Target, a DUF3450 family protein from Acidobacteriota: MKRLASLLCVWLATPLWAQSGDTVLLDVFRTQLELEKRLISAELSQLEKGQEDLRLACDRMLRLADDLLRTQRDGEDSATLTSRSGDLRRAEAEVAALIAGSQQLRATIVARRAVIEQLTAEVKRLEETLQTTGDDLSGRWQVAIEPGGLKGTFDLRLFGTLVSGVYELAGGWKGSLRGTLVGNTVRLERIDSQLGFVAVYTGRLEVRGGERRIEGTWQATNLAAGLPSAGTWLAQREAKK

Starting minibinder: SELEEEAEELIKELKEVAEEAPDDPDVQEAVKRGIKFIREAMKMKGKEDIRLVLYIARLQVFYLREYVEYKKFIS

This is the structural model for those sequences.
Amino acid sequence: MKRLASLLCVWLATPLWAQSGDTVLLDVFRTQLELEKRLISAELSQLEKGQEDLRLACDRMLRLADDLLRTQRDGEDSATLTSRSGDLRRAEAEVAALIAGSQQLRATIVARRAVIEQLTAEVKRLEETLQTTGDDLSGRWQVAIEPGGLKGTFDLRLFGTLVSGVYELAGGWKGSLRGTLVGNTVRLERIDSQLGFVAVYTGRLEVRGGERRIEGTWQATNLAAGLPSAGTWLAQREAKK
Amino acid sequence: SELEEEAEELIKELKEVAEEAPDDPDVQEAVKRGIKFIREAMKMKGKEDIRLVLYIARLQVFYLREYVEYKKFIS
Repeated sequence: MKRLASLLCVWLATPLWAQSGDTVLLDVFRTQLELEKRLISAELSQLEKGQEDLRLACDRMLRLADDLLRTQRDGEDSATLTSRSGDLRRAEAEVAALIAGSQQLRATIVARRAVIEQLTAEVKRLEETLQTTGDDLSGRWQVAIEPGGLKGTFDLRLFGTLVSGVYELAGGWKGSLRGTLVGNTVRLERIDSQLGFVAVYTGRLEVRGGERRIEGTWQATNLAAGLPSAGTWLAQREAKK
Repeated sequence: SELEEEAEELIKELKEVAEEAPDDPDVQEAVKRGIKFIREAMKMKGKEDIRLVLYIARLQVFYLREYVEYKKFIS
């Protein structure tokens, strides 16, 4: 019940943007894909445990069968033979049930693999469609980076899922940006003209009432002690005339 | 006889499983034990007891095939 309410709140907090019903659908498919991946991981673990259980049950069944054969050769009474036969039949029923369970679980996993493949293909198709029907990323962005109140611009261009660009930040820092846009997730590598690869920026692209905004985090790659190693960033795209 | 034919078929099936998994010592040992089990069962006097043992041997073949399929599935 609480999880259903959380999913409803997520849907209500993500307004229908006039520009992309495909953005909503992409988020839905990505969420479902992650759930399916978690389920298949659990099912594979269950399958492994079931195989261990089956091995032990089969060993027990074979020991009971040996006992029955020894009981026959030793000429023990009818009550003992009946008791040993009953034990063996219960063990065989357990083995049969475990085999059937393993077969059913493998069929479930095969079916889930097909769903995962389909969802992966749909996510890819929607990502490609969003690239061609309205470019929410290309343009000049006013950025603010924390800690330190560092401000400047990112000039970004999107080609397919690949992002390239240049930046200027306060203090005379400049260089290039390269990365990806996959759905609404932006990942940028900042390559400083003097220092090389200094940070990775990750953020989420949001469109709100005609505004384009990115919020996220950054991490330094190789910065020395005494400099911030991680933080947050915010970007807003400049309006076109 | 019918029971002797079933026993010979089960031994053949066990040998086929061993050939499918030549590098798996658990399968090899299980096949050897299964063949011995079948041969000892055929020395028993009661046909119903022989049928039960041969039924268990058939489940063992099914188990070993399931185990081999599982190993392929996770590889």

Every structure and binding outcome here comes from computation, with no experiment behind it.

## Mutant 1

Q: Binder Asp49 hydrogen-bonds to target Gln72, and binder Phe73 rests against target Leu47, Arg106, Ile109 and Arg113. What does p.Asp49Ile/p.Phe73Ser do?

A: It is predicted to weaken binding greatly, and no reliable pose emerges. Losing either the hydrogen bond or the nonpolar packing could be responsible.

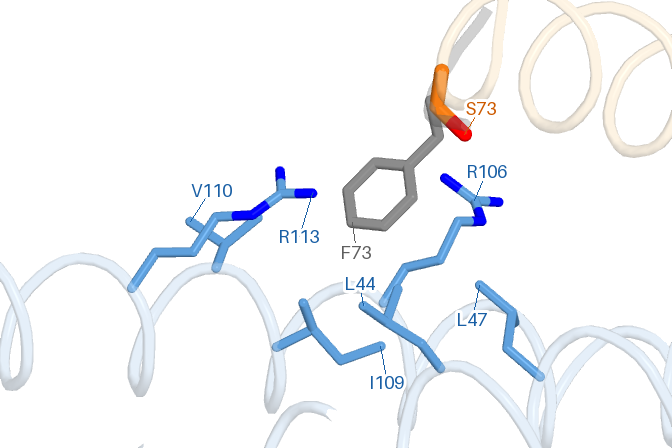
The p.Phe73Ser swap overlaid on the earlier pose, with the old side chain gray, the new one orange, and target residues including Leu47 and Ile109 blue. In every panel, a dashed line is a polar contact in that particular model; the discussion ignores those that don't recur across predictions.

## Mutant 2

Q: Binder Ala41 grazes target Leu69, while binder Glu66 hydrogen-bonds to target Gln51 and Ser102 and forms a salt bridge with Arg106. How does p.Ala41Met/p.Glu66Tyr fare?

A: It ranks far lower, with no dependable pose. Tyrosine cannot keep the salt bridge, a plausible cause, though the bulkier methionine may contribute.

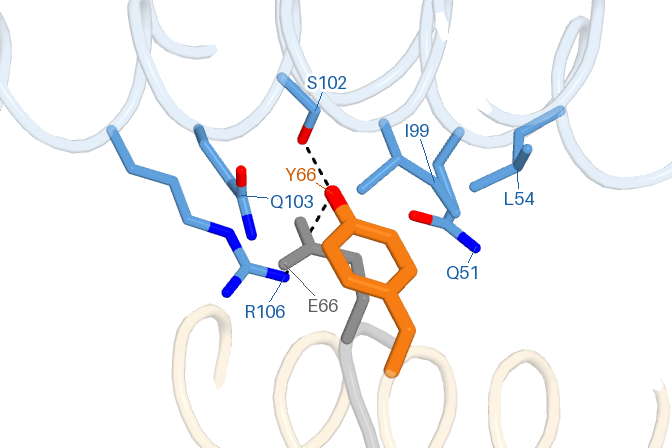
The p.Glu66Tyr swap near target Gln51, Ser102 and Arg106.

## Mutant 3

Q: Binder Tyr70 lies against target Leu47 and Gln51. What follows from p.Tyr70Lys?

A: This swap is expected to hurt badly. The binder cannot be placed with confidence, suggesting that a flexible, charged chain is a poor substitute for the flat ring.

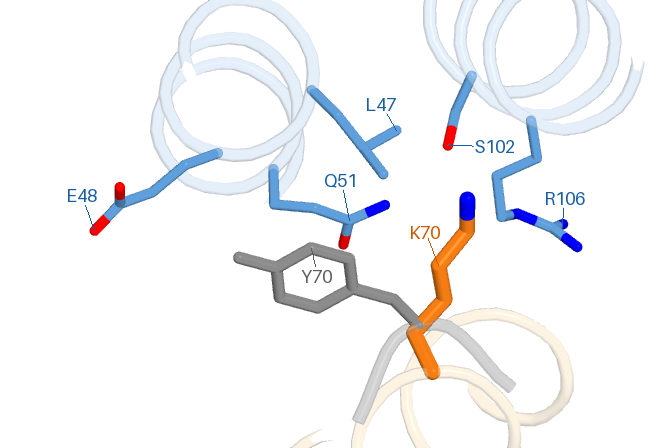
The p.Tyr70Lys swap overlaid on the earlier pose, beside target Leu47 and Gln51.

## Mutant 4

Q: Phe37, on the binder's second helix, touches target Ala65 and Leu69. What happens with p.Phe37Arg?

A: The mutant is predicted to bind far more tightly and becomes the best design so far. Arg37 itself makes no consistent contact that explains this. The benefit may be indirect: binder Glu48 gains a backbone hydrogen bond to target Gln72, and binder Asp49 and Leu52 reach target Arg73 and Leu69, respectively.

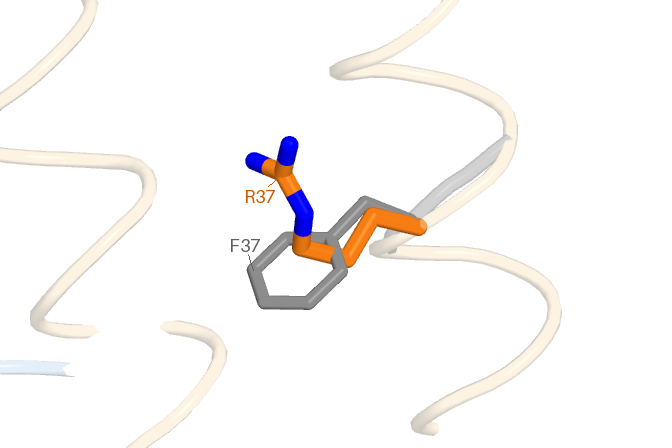
The p.Phe37Arg swap, with the old binder overlaid on the new pose.

## Mutant 5

Q: Binder Phe62 and Glu66 both touch target Ile99, and the glutamate pairs with target Arg106. How does p.Phe62Val/p.Glu66Arg compare?

A: It ranks far below the best design so far and lacks a trustworthy pose. Repulsion from target Arg106, reduced packing by valine, or both may be at work.

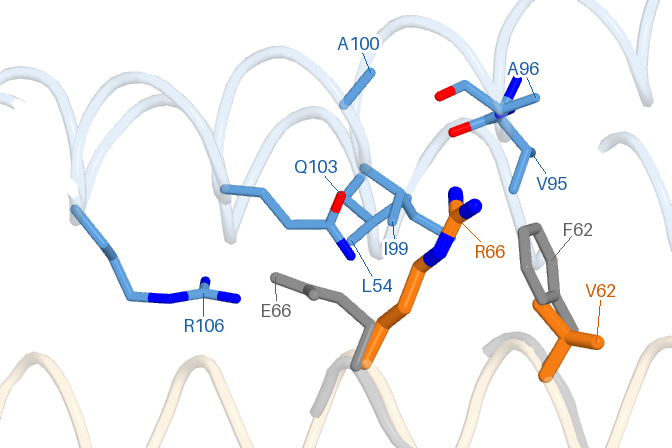
The p.Phe62Val/p.Glu66Arg swaps overlaid on the earlier pose, near target Ile99 and Arg106.

## Mutant 6

Q: Binder Tyr70 still contacts target Leu47 and Gln51. What does p.Tyr70Arg bring?

A: It is predicted to diminish binding sharply. Arginine hydrogen-bonds to target Gln51 and the Leu47 backbone, but the binder moves and loses its hydrogen bonds to target Gln72. The new polar contacts apparently cannot replace the ring.

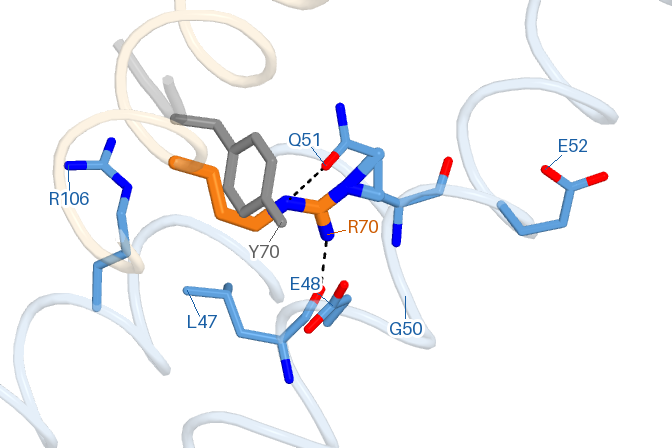
The p.Tyr70Arg swap beside target Leu47, Glu48 and Gln51.

## Mutant 7

Q: Binder Phe62 meets target Ile99, and binder Glu66 bonds with target Gln51, Ser102 and Arg106. What about p.Phe62Pro/p.Glu66Lys?

A: The mutant is predicted to bind much more weakly. The pose changes, and neither new residue holds a contact. Proline may distort the binder's third helix, while lysine reverses a charge that suited target Arg106.

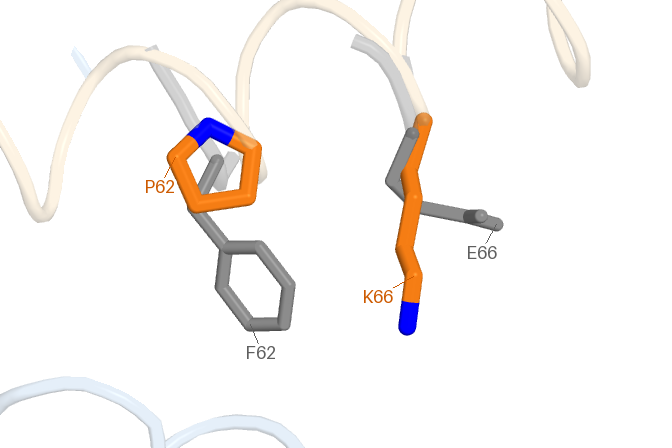
The p.Phe62Pro/p.Glu66Lys swaps, with the old binder overlaid on the new pose.

## Mutant 8

Q: Binder Asp49 engages target Gln72 and Arg73, and binder Glu66 pairs with target Arg106. Where does p.Asp49Glu/p.Glu66Gln rank?

A: It ranks far lower. Both new side chains keep their predecessors' hydrogen bonds, but Gln66 cannot form the salt bridge, and binder Glu69 pairs with target Arg106 instead. Charge at position 66 probably matters, although the swap at 49 also loses contact with target Arg73.

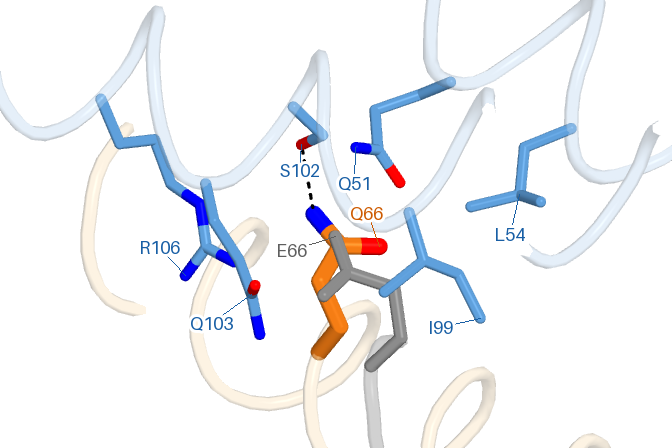
The p.Glu66Gln swap among target Gln51, Ser102 and Arg106.

## Mutant 9

Q: Binder Phe62 touches target Ile99, and binder Phe73 covers target Leu47, Arg106, Ile109 and Val110. What comes of p.Phe62Ile/p.Phe73Gln?

A: The pair is expected to hurt severely. In a shifted pose, isoleucine still reaches target Ile99, but glutamine retains only target Arg106. Lost nonpolar packing at 73 is a likely cause, though neither swap is tested alone.

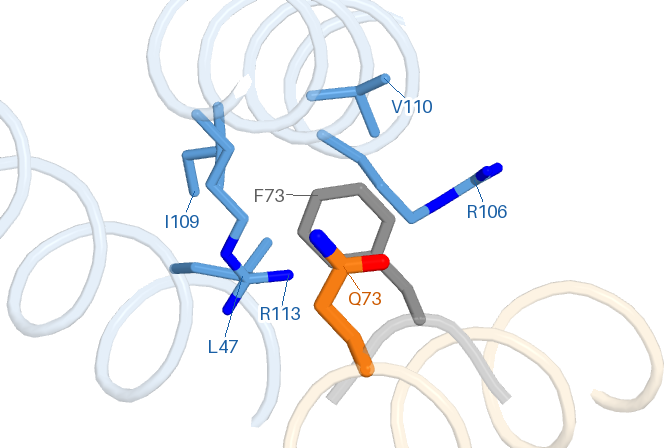
The p.Phe73Gln swap near target Leu47, Arg106 and Ile109.

## Mutant 10

Q: Binder Glu69 only brushes target Arg106. What is the effect of p.Glu69Tyr?

A: It is predicted to weaken binding substantially. Tyrosine leans on target Arg106, but binder Glu48 and Asp49 lose contacts with target Gln72 and Arg73, respectively. A negative charge near Arg106 may be worth more than added packing.

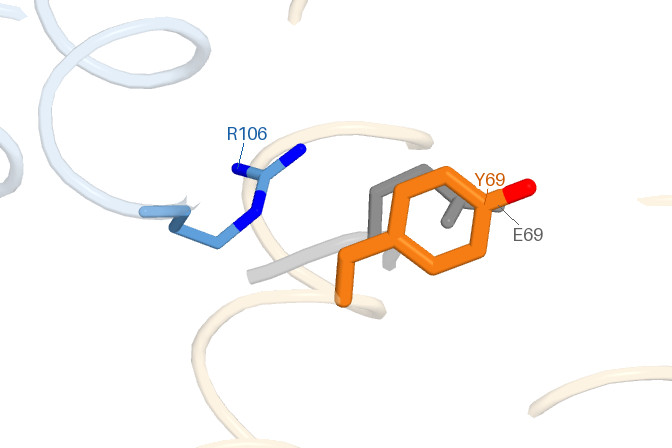
The p.Glu69Tyr swap beside target Arg106.

## Mutant 11

Q: Binder Ile56, on the third helix, sits against target Ala65. How does p.Ile56Met do?

A: It ranks lower. Methionine also reaches target Leu62, but binder Val53 loses target Leu69. The longer chain may crowd the facing helices.

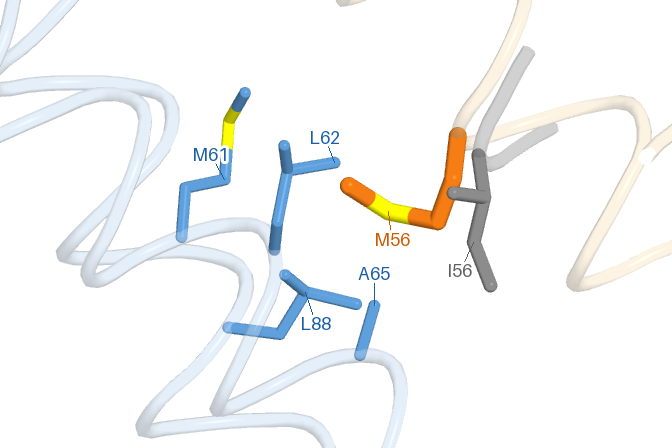
The p.Ile56Met swap near target Met61, Leu62 and Ala65.

## Mutant 12

Q: Binder Asp49 hydrogen-bonds to target Gln72 and touches Arg73. What does p.Asp49Asn change?

A: It is predicted to diminish binding. Asparagine gives up those contacts and merely skims target Ser85, so the neutral amide seems to offer little in return.

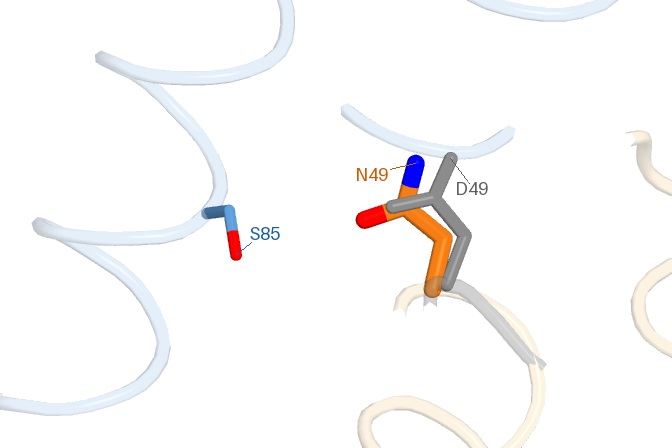
The p.Asp49Asn swap near target Ser85, with the old binder overlaid on the new pose.

## Mutant 13

Q: Binder Glu48, at the start of the third helix, has a backbone hydrogen bond to target Gln72. What results from p.Glu48Pro?

A: The mutant is predicted to bind more weakly. Proline hardly reaches target Gln72, and binder Asp49 loses its hydrogen bond there too, perhaps because the rigid ring alters the local backbone.

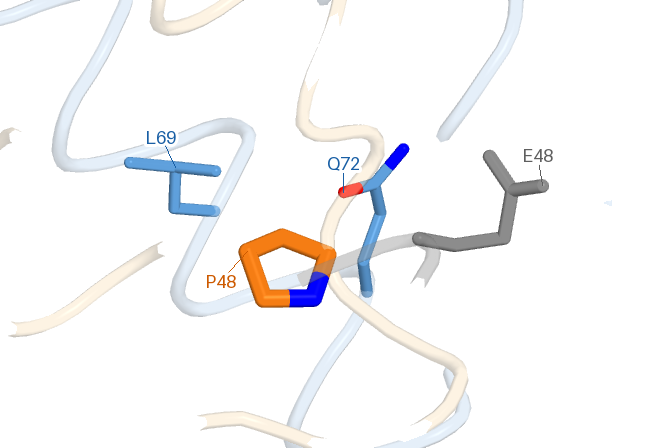
The p.Glu48Pro swap near target Leu69 and Gln72.

## Mutant 14

Q: With binder Tyr70 resting on target Leu47 and Gln51, how does p.Tyr70His fare?

A: It is expected to hurt, though less than lysine or arginine. Histidine keeps those contacts, but binder Glu66 loses its hydrogen bond to target Ser102. A smaller ring seems only a partial substitute.

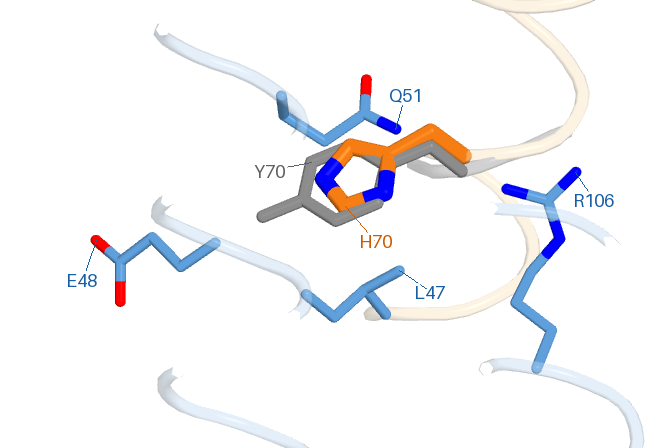
The p.Tyr70His swap beside target Leu47 and Gln51.

## Mutant 15

Q: Binder Phe73 contacts target Leu47, Arg106, Ile109 and Val110. What does p.Phe73Leu do?

A: It is predicted to strengthen binding and joins Arg37 in the best design so far. Leucine touches target Arg106, Ile109 and Arg113, with a backbone hydrogen bond to the last. The binder shifts, bringing its Arg37, Met44 and Leu52 against target Leu62, Leu69 and Leu88, respectively. A smaller but still nonpolar side chain may allow this reseating.

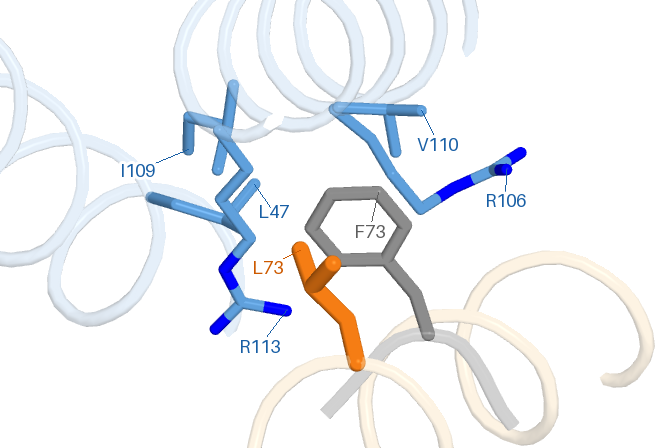
The p.Phe73Leu swap among target Arg106, Ile109 and Arg113.

## Mutant 16

Q: Binder Phe62 leans against target Ile99. Where does p.Phe62Tyr rank?

A: It ranks about the same and is not kept. Tyrosine preserves the contact, and its hydroxyl appears to add little.

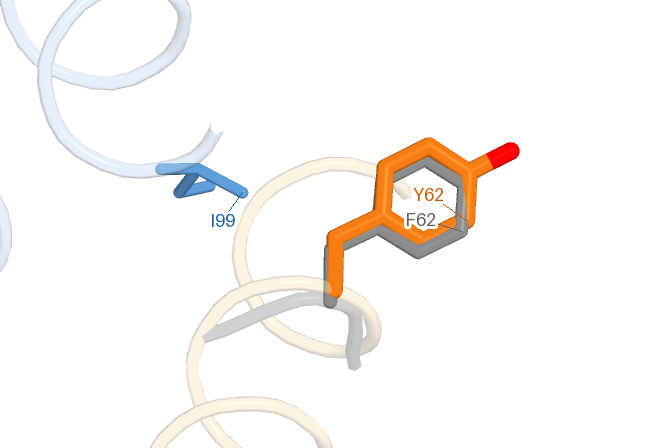
The p.Phe62Tyr swap beside target Ile99.

## Mutant 17

Q: Binder Asp49 hydrogen-bonds to target Gln72, and binder Ile56 now touches target Met61, Ala65, Leu88 and Glu92. What about p.Asp49Phe/p.Ile56Ala?

A: The pair is predicted to boost binding, and both swaps enter the best design so far. Phenylalanine settles against target Leu68 and Leu81, while alanine touches target Met61 and makes a backbone hydrogen bond to Glu92. Either new nonpolar packing or a closer fit could account for this.

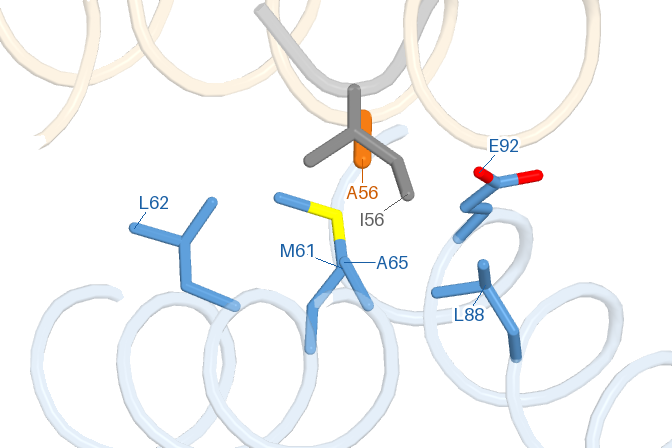
The p.Ile56Ala swap near target Met61 and Glu92.

## Mutant 18

Q: Binder Phe49 contacts target Leu68 and Leu81. What follows from p.Phe49Asp?

A: Predicted binding is essentially unchanged, so Phe49 stays. Aspartate touches target Leu68 and hydrogen-bonds to Gln72 and Ser85, apparently an even trade. This points to p.Ile56Ala as the main source of the previous gain.

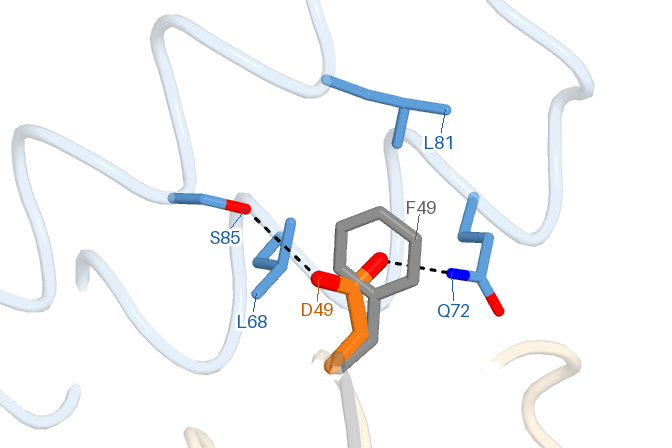
The p.Phe49Asp swap among target Leu68, Gln72, Leu81 and Ser85.

## What the predictions favor

The best design overall is mutant 17, which carries p.Phe37Arg/p.Asp49Phe/p.Ile56Ala/p.Phe73Leu, ranks far above the start and has a confidently modelled interface: SELEEEAEELIKELKEVAEEAPDDPDVQEAVKRGIKRIREAMKMKGKEFIRLVLYAARLQVFYLREYVEYKKLIS

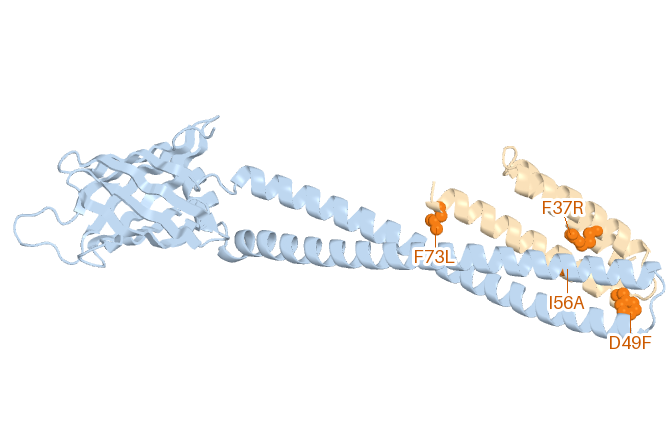
The final complex, with the target pale blue, the binder pale orange and side chains that differ from the start as orange spheres.

The binder's third helix carries most of the modelled interface, with Leu52, Leu59 and Tyr63 lying along the target's helices. The predictions favor a small residue at binder position 56 by target Met61, tyrosine at 70 against target Leu47 and Gln51, and leucine at 73 by target Ile109. Phenylalanine and tyrosine serve about equally at 62, as do phenylalanine and aspartate at 49. On the second helix, arginine is favored over phenylalanine at 37, where it ultimately forms a salt bridge with target Asp66.

The predictions also favor keeping binder Glu66 and Glu69 near target Arg106, although the evidence for 66 comes only from paired swaps. They disfavor positive charge or histidine at 70, tyrosine at 69, methionine at 56, asparagine at 49 and proline at 48. Less certainly, they disfavor polar side chains at 73 and nonaromatic ones at 62.